The binder covers a surface made mostly of loops on a leucine-rich repeat domain-containing protein from Triparma laevis. The patch has basic side chains at one end, acidic ones at the other, and aromatic and polar groups between. The binder is a 126-residue nanobody, numbered sequentially rather than by an antibody scheme.

Target: MAYKIVVVDIPEGVESIGKAAFMNCVSLTTVSFPKTLTSIGARSFYQCSSLDNVDLLHTNLKQLGHQAFHFCWNLKSMTIPDSLQTLEPGVFDECPKLVPSKVGFYDSNAVVAHL

Starting binder: QVQLQESGGGLVMTGGSLRLSCAVSGRTYSSYPVAWFRQAPGKEREFVSGMVWDSGITYSADSVKDRFTISRDKTKNTVYLQMNSLKPEDTAVYYCAALLYYDEDWVYDPMFYDYWGQGTQVTVSS

At the basic end, the binder's CDR3 loop pairs Asp103 with target Lys19 and Asp114 with target Arg43, while its Trp106 and Phe112 pack nearby. Binder Leu100 and Tyr101 meet target His66 in the middle. At the acidic end, CDR1 residues Arg27 and Tyr29 engage target Asp93, and binder Gln1 and Tyr115 hydrogen-bond to target Glu94.

Every structure and binding verdict here comes from computation, not experiment. Each step makes replacements in the template, the best design so far, and is judged against it.

## Step 1: R27I+Y101F

The binder with R27I+Y101F is a weaker predicted hit than the template. In the template, Arg27 forms a salt bridge with target Asp93 and a hydrogen bond to the backbone of target His114, while binder Tyr101 rests on target Ala42 and His66. Isoleucine cannot supply arginine's polar bonds, but the variant has no reliable pose, and this step cannot apportion the loss. The pair is dropped.

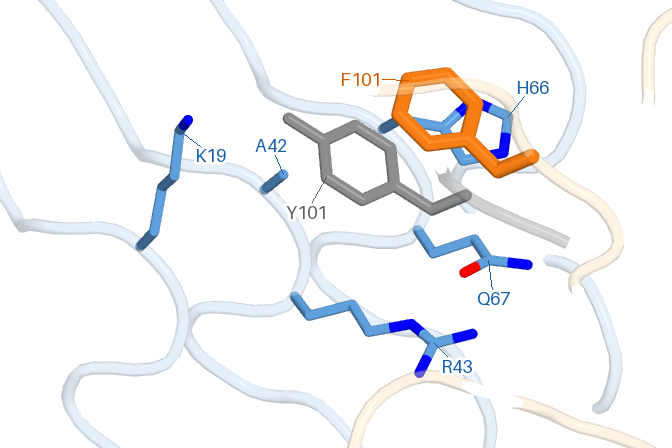
Y101F beside target Lys19, Ala42, Arg43, His66 and Gln67, with the old side chain gray, the new one orange and target residues blue. Throughout, dashed lines are the polar contacts of just the one model drawn; a bond that most other predictions lack is treated as absent in the text.

## Step 2: P33V

Once P33V is introduced, the modelled interaction with the target strengthens. Neither proline nor valine at this CDR1 position keeps a contact with the target, so contacts do not explain the gain. An indirect effect on loop shape is possible. Val33 enters the template.

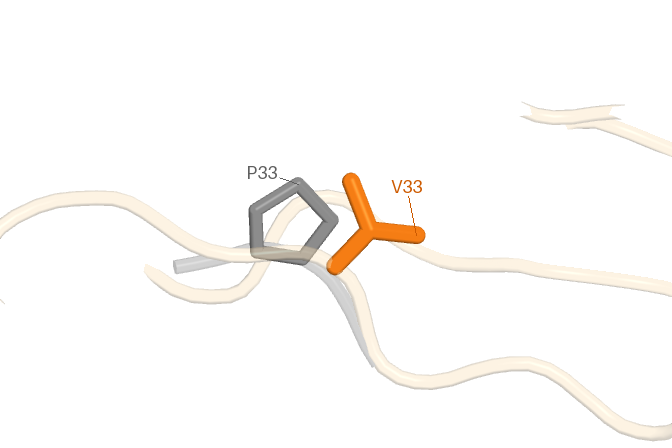
P33V, with no target residue near enough to draw.

## Step 3: F112H+D114P

The change is F112H+D114P, and the computed verdict is strongly destabilizing for binding. Binder Phe112 lies against target Met23, with its backbone bonded to target Arg43. Binder Asp114 pairs with that arginine and hydrogen-bonds to target Tyr46 and Gln67. Histidine is more polar than phenylalanine, and proline removes the charge while constraining the backbone. Either could explain why the variant cannot be placed with confidence. The template stands.

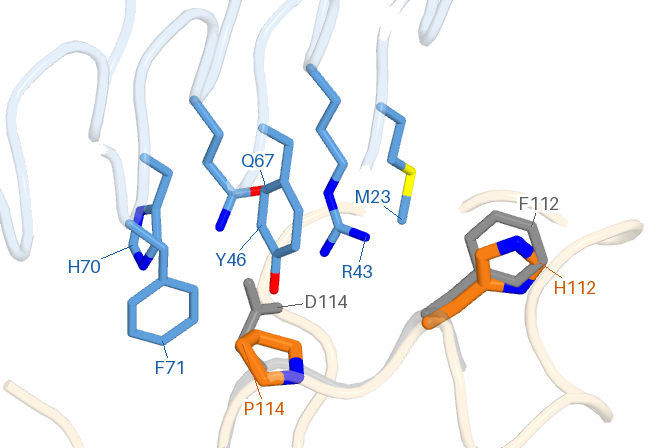
F112H+D114P laid onto the template's pose, with target Met23, Arg43, Tyr46, Gln67, His70 and Phe71.

## Step 4: W106F

Once W106F is made, the binder is expected to grip the target far more loosely than the template does. Trp106 in CDR3 spreads over target Lys19, Ala20 and Arg43, whereas the phenylalanine variant finds no convincing placement. The smaller ring probably covers too little of this surface. Trp106 stays.

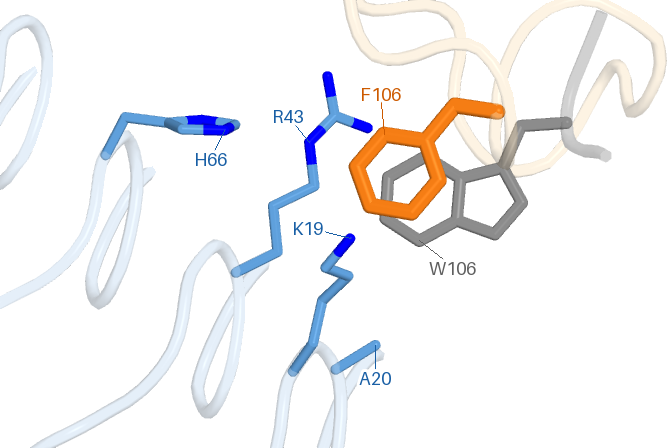
W106F with target Lys19, Ala20, Arg43 and His66.

## Step 5: Y29K+L99P+D114Q

If the binder undergoes Y29K+L99P+D114Q, its complex is predicted to form much less readily. Binder Tyr29 packs against target His66, Gln67, Pro89 and Gly90 and hydrogen-bonds to Asp93, while binder Leu99 only grazes target Arg43. The replacements remove a ring, put proline into CDR3 and neutralize Asp114, the binder's partner for Arg43. No dependable pose emerges to separate these effects, and all three are discarded.

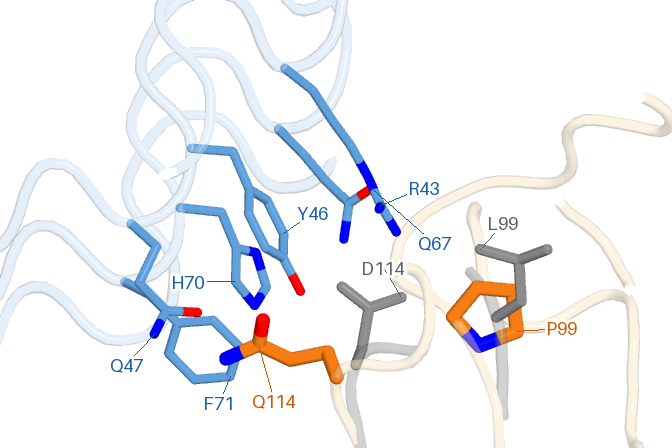
L99P+D114Q overlaid on the template's pose, with target Arg43, Tyr46, Gln47, Gln67, His70 and Phe71.

## Step 6: Y101F+F112W

With Y101F+F112W in place, the modelled binder plausibly binds the target better. Binder Tyr101 contacts target Lys19, Ala42 and His66, but Phe101, lacking the hydroxyl, shifts to target His66, Gln67, Pro89 and Gly90. Binder Trp112 keeps the contact with target Met23 and the backbone bond to Arg43, and its larger ring adds packing against Ala20 and Arg43.

Elsewhere, binder Gln1 and Tyr115 gain contacts with target Glu94 and His70, respectively. Binder Tyr29 leaves target Gly90, and binder Asp103 loses its salt bridge. Better ring packing may outweigh those losses, and both replacements enter the template.

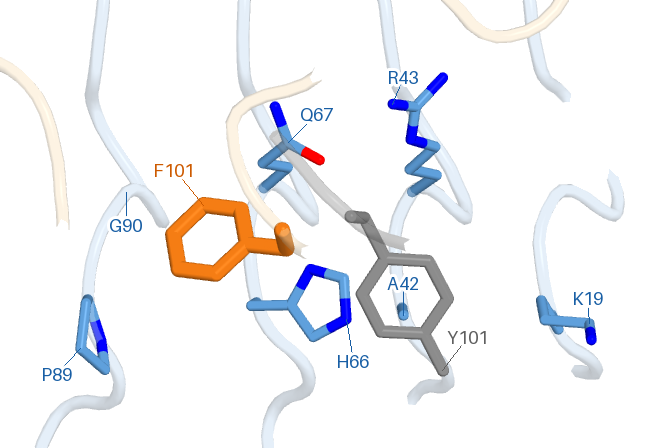
Y101F with target Lys19, Ala42, Arg43, His66, Gln67, Pro89 and Gly90.

## Step 7: W106F

The binder with W106F is a weaker predicted hit than the updated template. Binder Trp106 reaches target Lys19, Arg43 and His66, while Phe106 reaches only Lys19. Binder Asp103 regains its salt bridge, but Gln1, Arg27 and Phe101 each give up some contact with the target. Ring size again seems to matter, and Trp106 is retained.

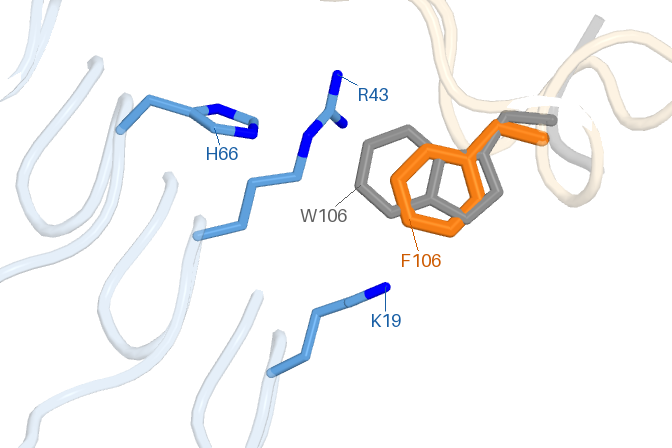
W106F with target Lys19, Arg43 and His66.

## Step 8: Y29K+F101I+Y115L

Once Y29K+F101I+Y115L is introduced, the computed interaction weakens sharply. Three binder rings go at once: Tyr29 at target Pro89 and Asp93, Phe101 on the central patch, and Tyr115 at target His70, Phe71 and Glu94. The variant has no trustworthy pose. Lost packing and lost tyrosine hydrogen bonds are likely causes, though their shares are unknown. The template is unchanged.

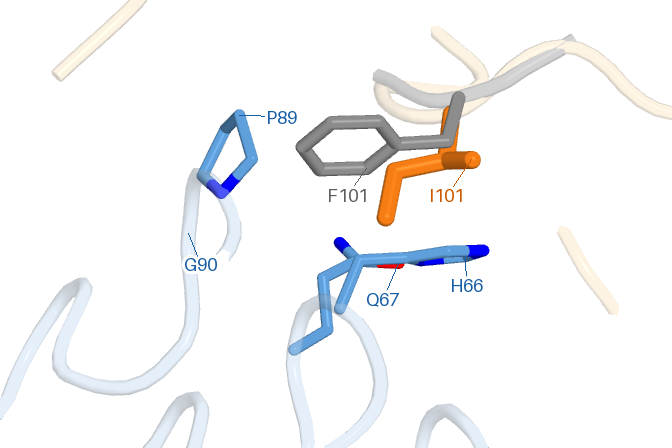
F101I laid onto the template's pose, with target His66, Gln67, Pro89 and Gly90.

## Step 9: Y113W

The change is Y113W, and the computed verdict is roughly neutral for binding. Either ring at this CDR3 position merely brushes target Tyr46, so the added bulk seems to find little to pack against. Binder Asp103 recovers its salt bridge with target Lys19 without evident benefit. The template keeps Tyr113.

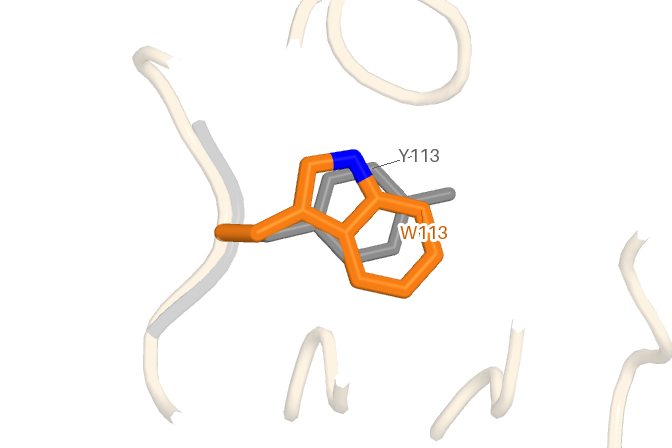
Y113W, with no target residue close enough to show.

## Step 10: R27I

Once R27I is made, the binder is expected to grip the target more loosely than the template does. Binder Arg27 holds target Asp93 and the His114 backbone, whereas Ile27 makes no lasting contact. Binder Gln1 also lets go of target Glu94. This acidic end appears to suit a long, positively charged hydrogen-bond donor, and Arg27 stays.

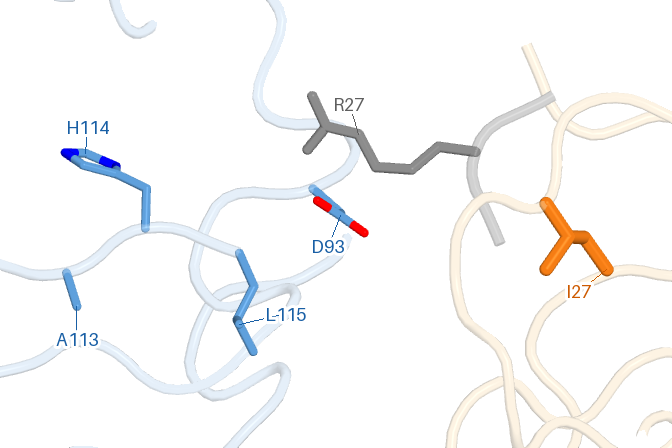
R27I with target Asp93, Ala113, His114 and Leu115.

## Step 11: R27Y+Y29V+L100F

If the binder undergoes R27Y+Y29V+L100F, its complex is predicted to form far less readily. Arg27 and Tyr29, the CDR1 partners of target Asp93, are both replaced. Binder Leu100, which only skims target Gln67, His70 and Asp93, becomes bulkier. Losing the bonds to Asp93 is a reasonable explanation, but the variant's placement is too uncertain to confirm it. None of the three is kept.

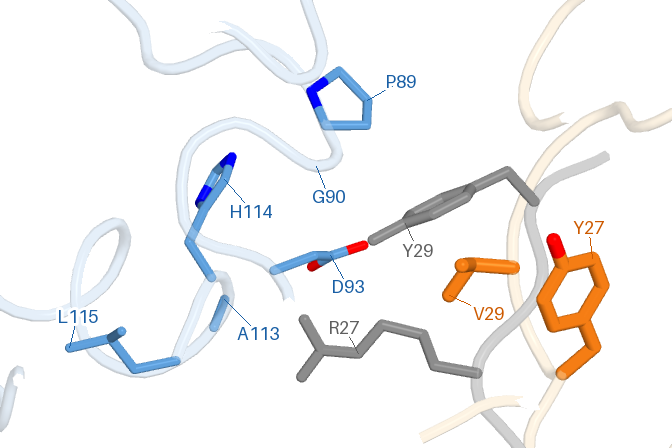
R27Y+Y29V overlaid on the template's pose, with target Pro89, Gly90, Asp93, Ala113, His114 and Leu115.

## Step 12: F101Y

With F101Y in place, the modelled binder plausibly binds the target much worse. The restored tyrosine keeps target His66 but loses Gln67, Pro89 and Gly90. Binder Gln1 also loses its packing, and binder Arg27 its bond to target His114. This reversal isolates the hydroxyl, which may be costly to bury where the phenylalanine sits. It also suggests that Trp112 alone does not account for the gain in step 6. Phe101 remains.

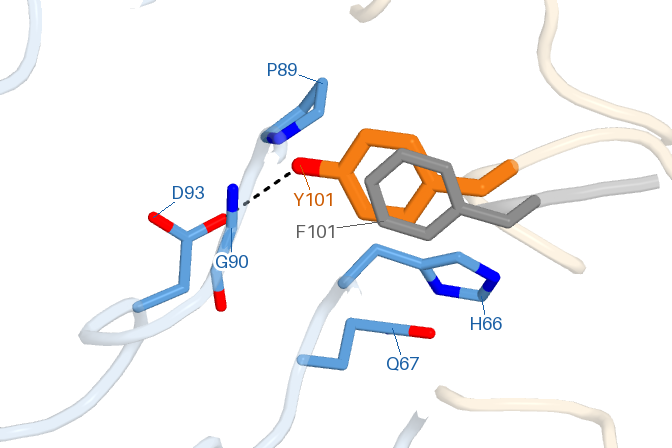
F101Y with target His66, Gln67, Pro89, Gly90 and Asp93.

## Step 13: F101S

The binder with F101S is a far weaker predicted hit than the template. Serine is small and polar, unlikely to span target His66, Gln67, Pro89 and Gly90 as Phe101 does, and no credible pose results. Together with the tyrosine result, this points to a need for both bulk and a nonpolar tip. The template stands.

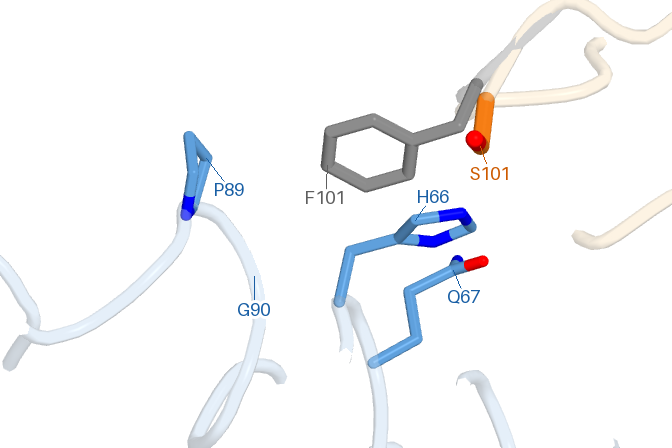
F101S with target His66, Gln67, Pro89 and Gly90.

## Step 14: Y115F

Once Y115F is introduced, the computed interaction weakens greatly. Binder Tyr115 hydrogen-bonds to target His70 and Glu94 and packs against both, as well as Phe71. Phenylalanine keeps the ring, yet the variant cannot be placed reliably. The hydroxyl that is unfavorable at binder position 101 seems important here, probably because it has polar partners. Tyr115 stays.

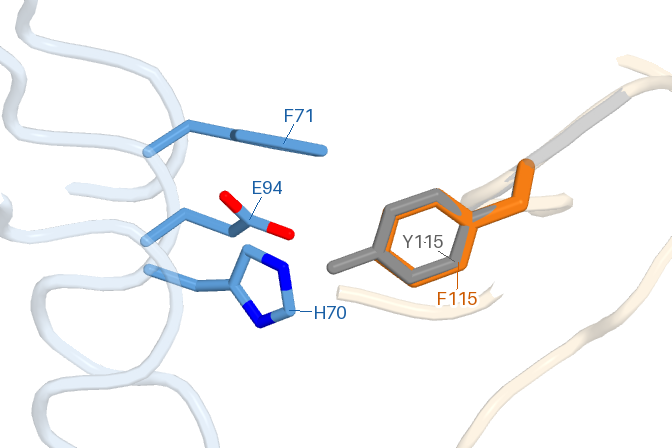
Y115F laid onto the template's pose, with target His70, Phe71 and Glu94.

## Step 15: L100E+F101L+D114S

The change is L100E+F101L+D114S, and the computed verdict is strongly destabilizing for binding. Binder Glu100 would bring a negative charge near target Asp93, where leucine makes only glancing contact. Binder Leu101 gives up the flat ring on the central patch, and Ser114 cannot form a salt bridge with target Arg43. With no settled pose, any of these may contribute. All are dropped.

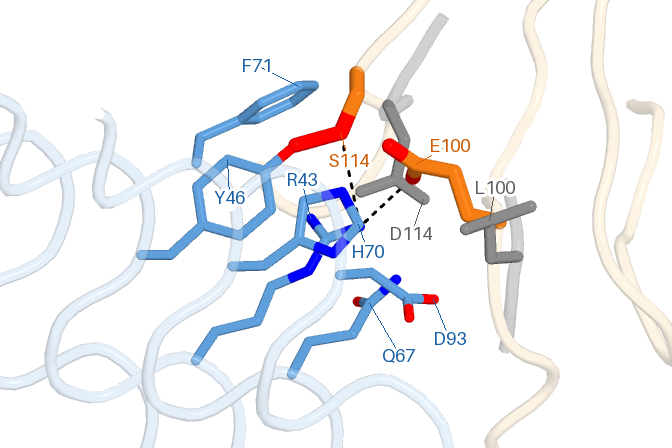
L100E+D114S with target Arg43, Tyr46, Gln67, His70, Phe71 and Asp93.

## Step 16: R27Q+Y29V+L100N

Once R27Q+Y29V+L100N is made, the binder is expected to grip the target far more loosely than the template does. Glutamine lacks the charge that binder Arg27 offers target Asp93, and valine lacks the ring and hydroxyl that binder Tyr29 offers target Pro89 and Asp93. The binder's lightly engaged Leu100 also turns polar. As in step 11, the pose is unresolved and the CDR1 losses are only a likely cause. The template is unchanged.

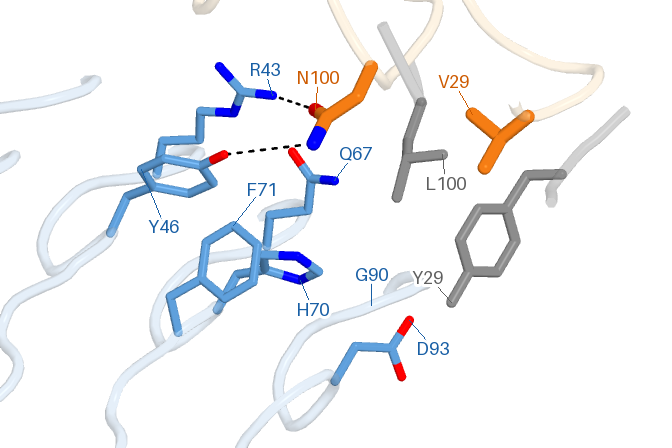
Y29V+L100N with target Arg43, Tyr46, Gln67, His70, Phe71, Gly90 and Asp93.

## Step 17: I57R+L99F+Y113W

If the binder undergoes I57R+L99F+Y113W, its complex is predicted to form more readily. Before and after, CDR2 position 57 has no stable target contact, and binder positions 99 and 113 only graze target Arg43 and Tyr46, respectively. Elsewhere, binder Asp103 and Trp112 pick up target Lys19, binder Trp106 leaves target Lys19 and Arg43, and binder Phe101 leaves target Gly90.

These shifts do not clearly explain the gain. Y113W alone is about neutral in step 9, which points to the other replacements or to the combination. All three enter the template.

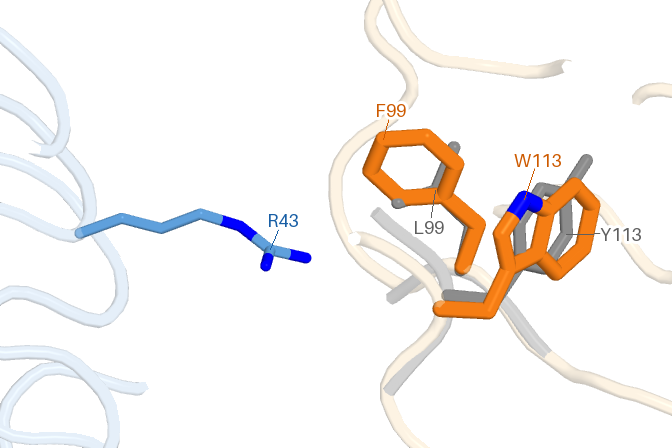
L99F+Y113W with target Arg43.

## The resulting design

The best design is that of step 17, carrying P33V+I57R+L99F+Y101F+F112W+Y113W. Its predicted binding is far better than the starting binder's, and its interface is modelled with moderate confidence.

Final binder: QVQLQESGGGLVMTGGSLRLSCAVSGRTYSSYVVAWFRQAPGKEREFVSGMVWDSGRTYSADSVKDRFTISRDKTKNTVYLQMNSLKPEDTAVYYCAAFLFYDEDWVYDPMWWDYWGQGTQVTVSS

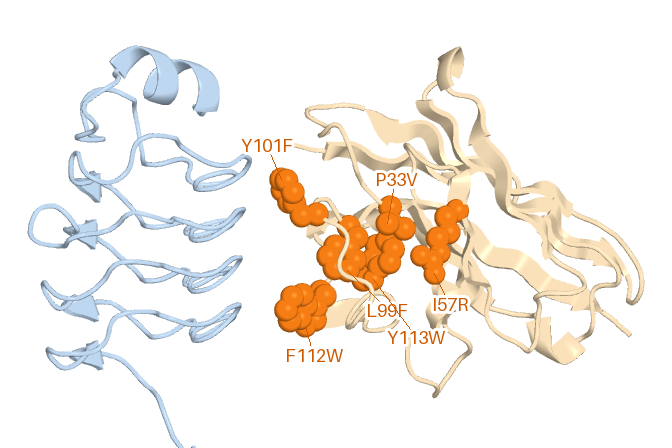
The whole final complex, with the target pale blue, the binder pale orange and side chains that differ from the start as orange spheres.

## What this target wants

In the middle of the site, the predictions favor a nonpolar ring at binder position 101, lying on target His66, Gln67 and Pro89. Toward the acidic end they favor polar partners: binder Arg27 for target Asp93, and binder Tyr115, with its hydroxyl, for target His70 and Glu94. Single replacements support each of these choices. They also favor tryptophan over phenylalanine at binder position 106, although that residue's contacts recede in the final model.

At the basic end, the favored design sets binder Asp114 against target Arg43, Tyr46 and Gln67, and binder Trp112 over target Lys19, Ala20, Met23 and Arg43. These two positions, like binder Tyr29 at target Pro89 and Asp93, change only in combinations, so their individual worth is less certain. Val33 and the joint replacements at binder positions 57, 99 and 113 show that predicted gains can also come with little direct contact.

The predictions argue against tyrosine or serine at binder position 101, a smaller ring at 106, isoleucine at 27 and removing the hydroxyl at 115. They also disfavor every tested combination that gives up the binder's Tyr29 or Asp114.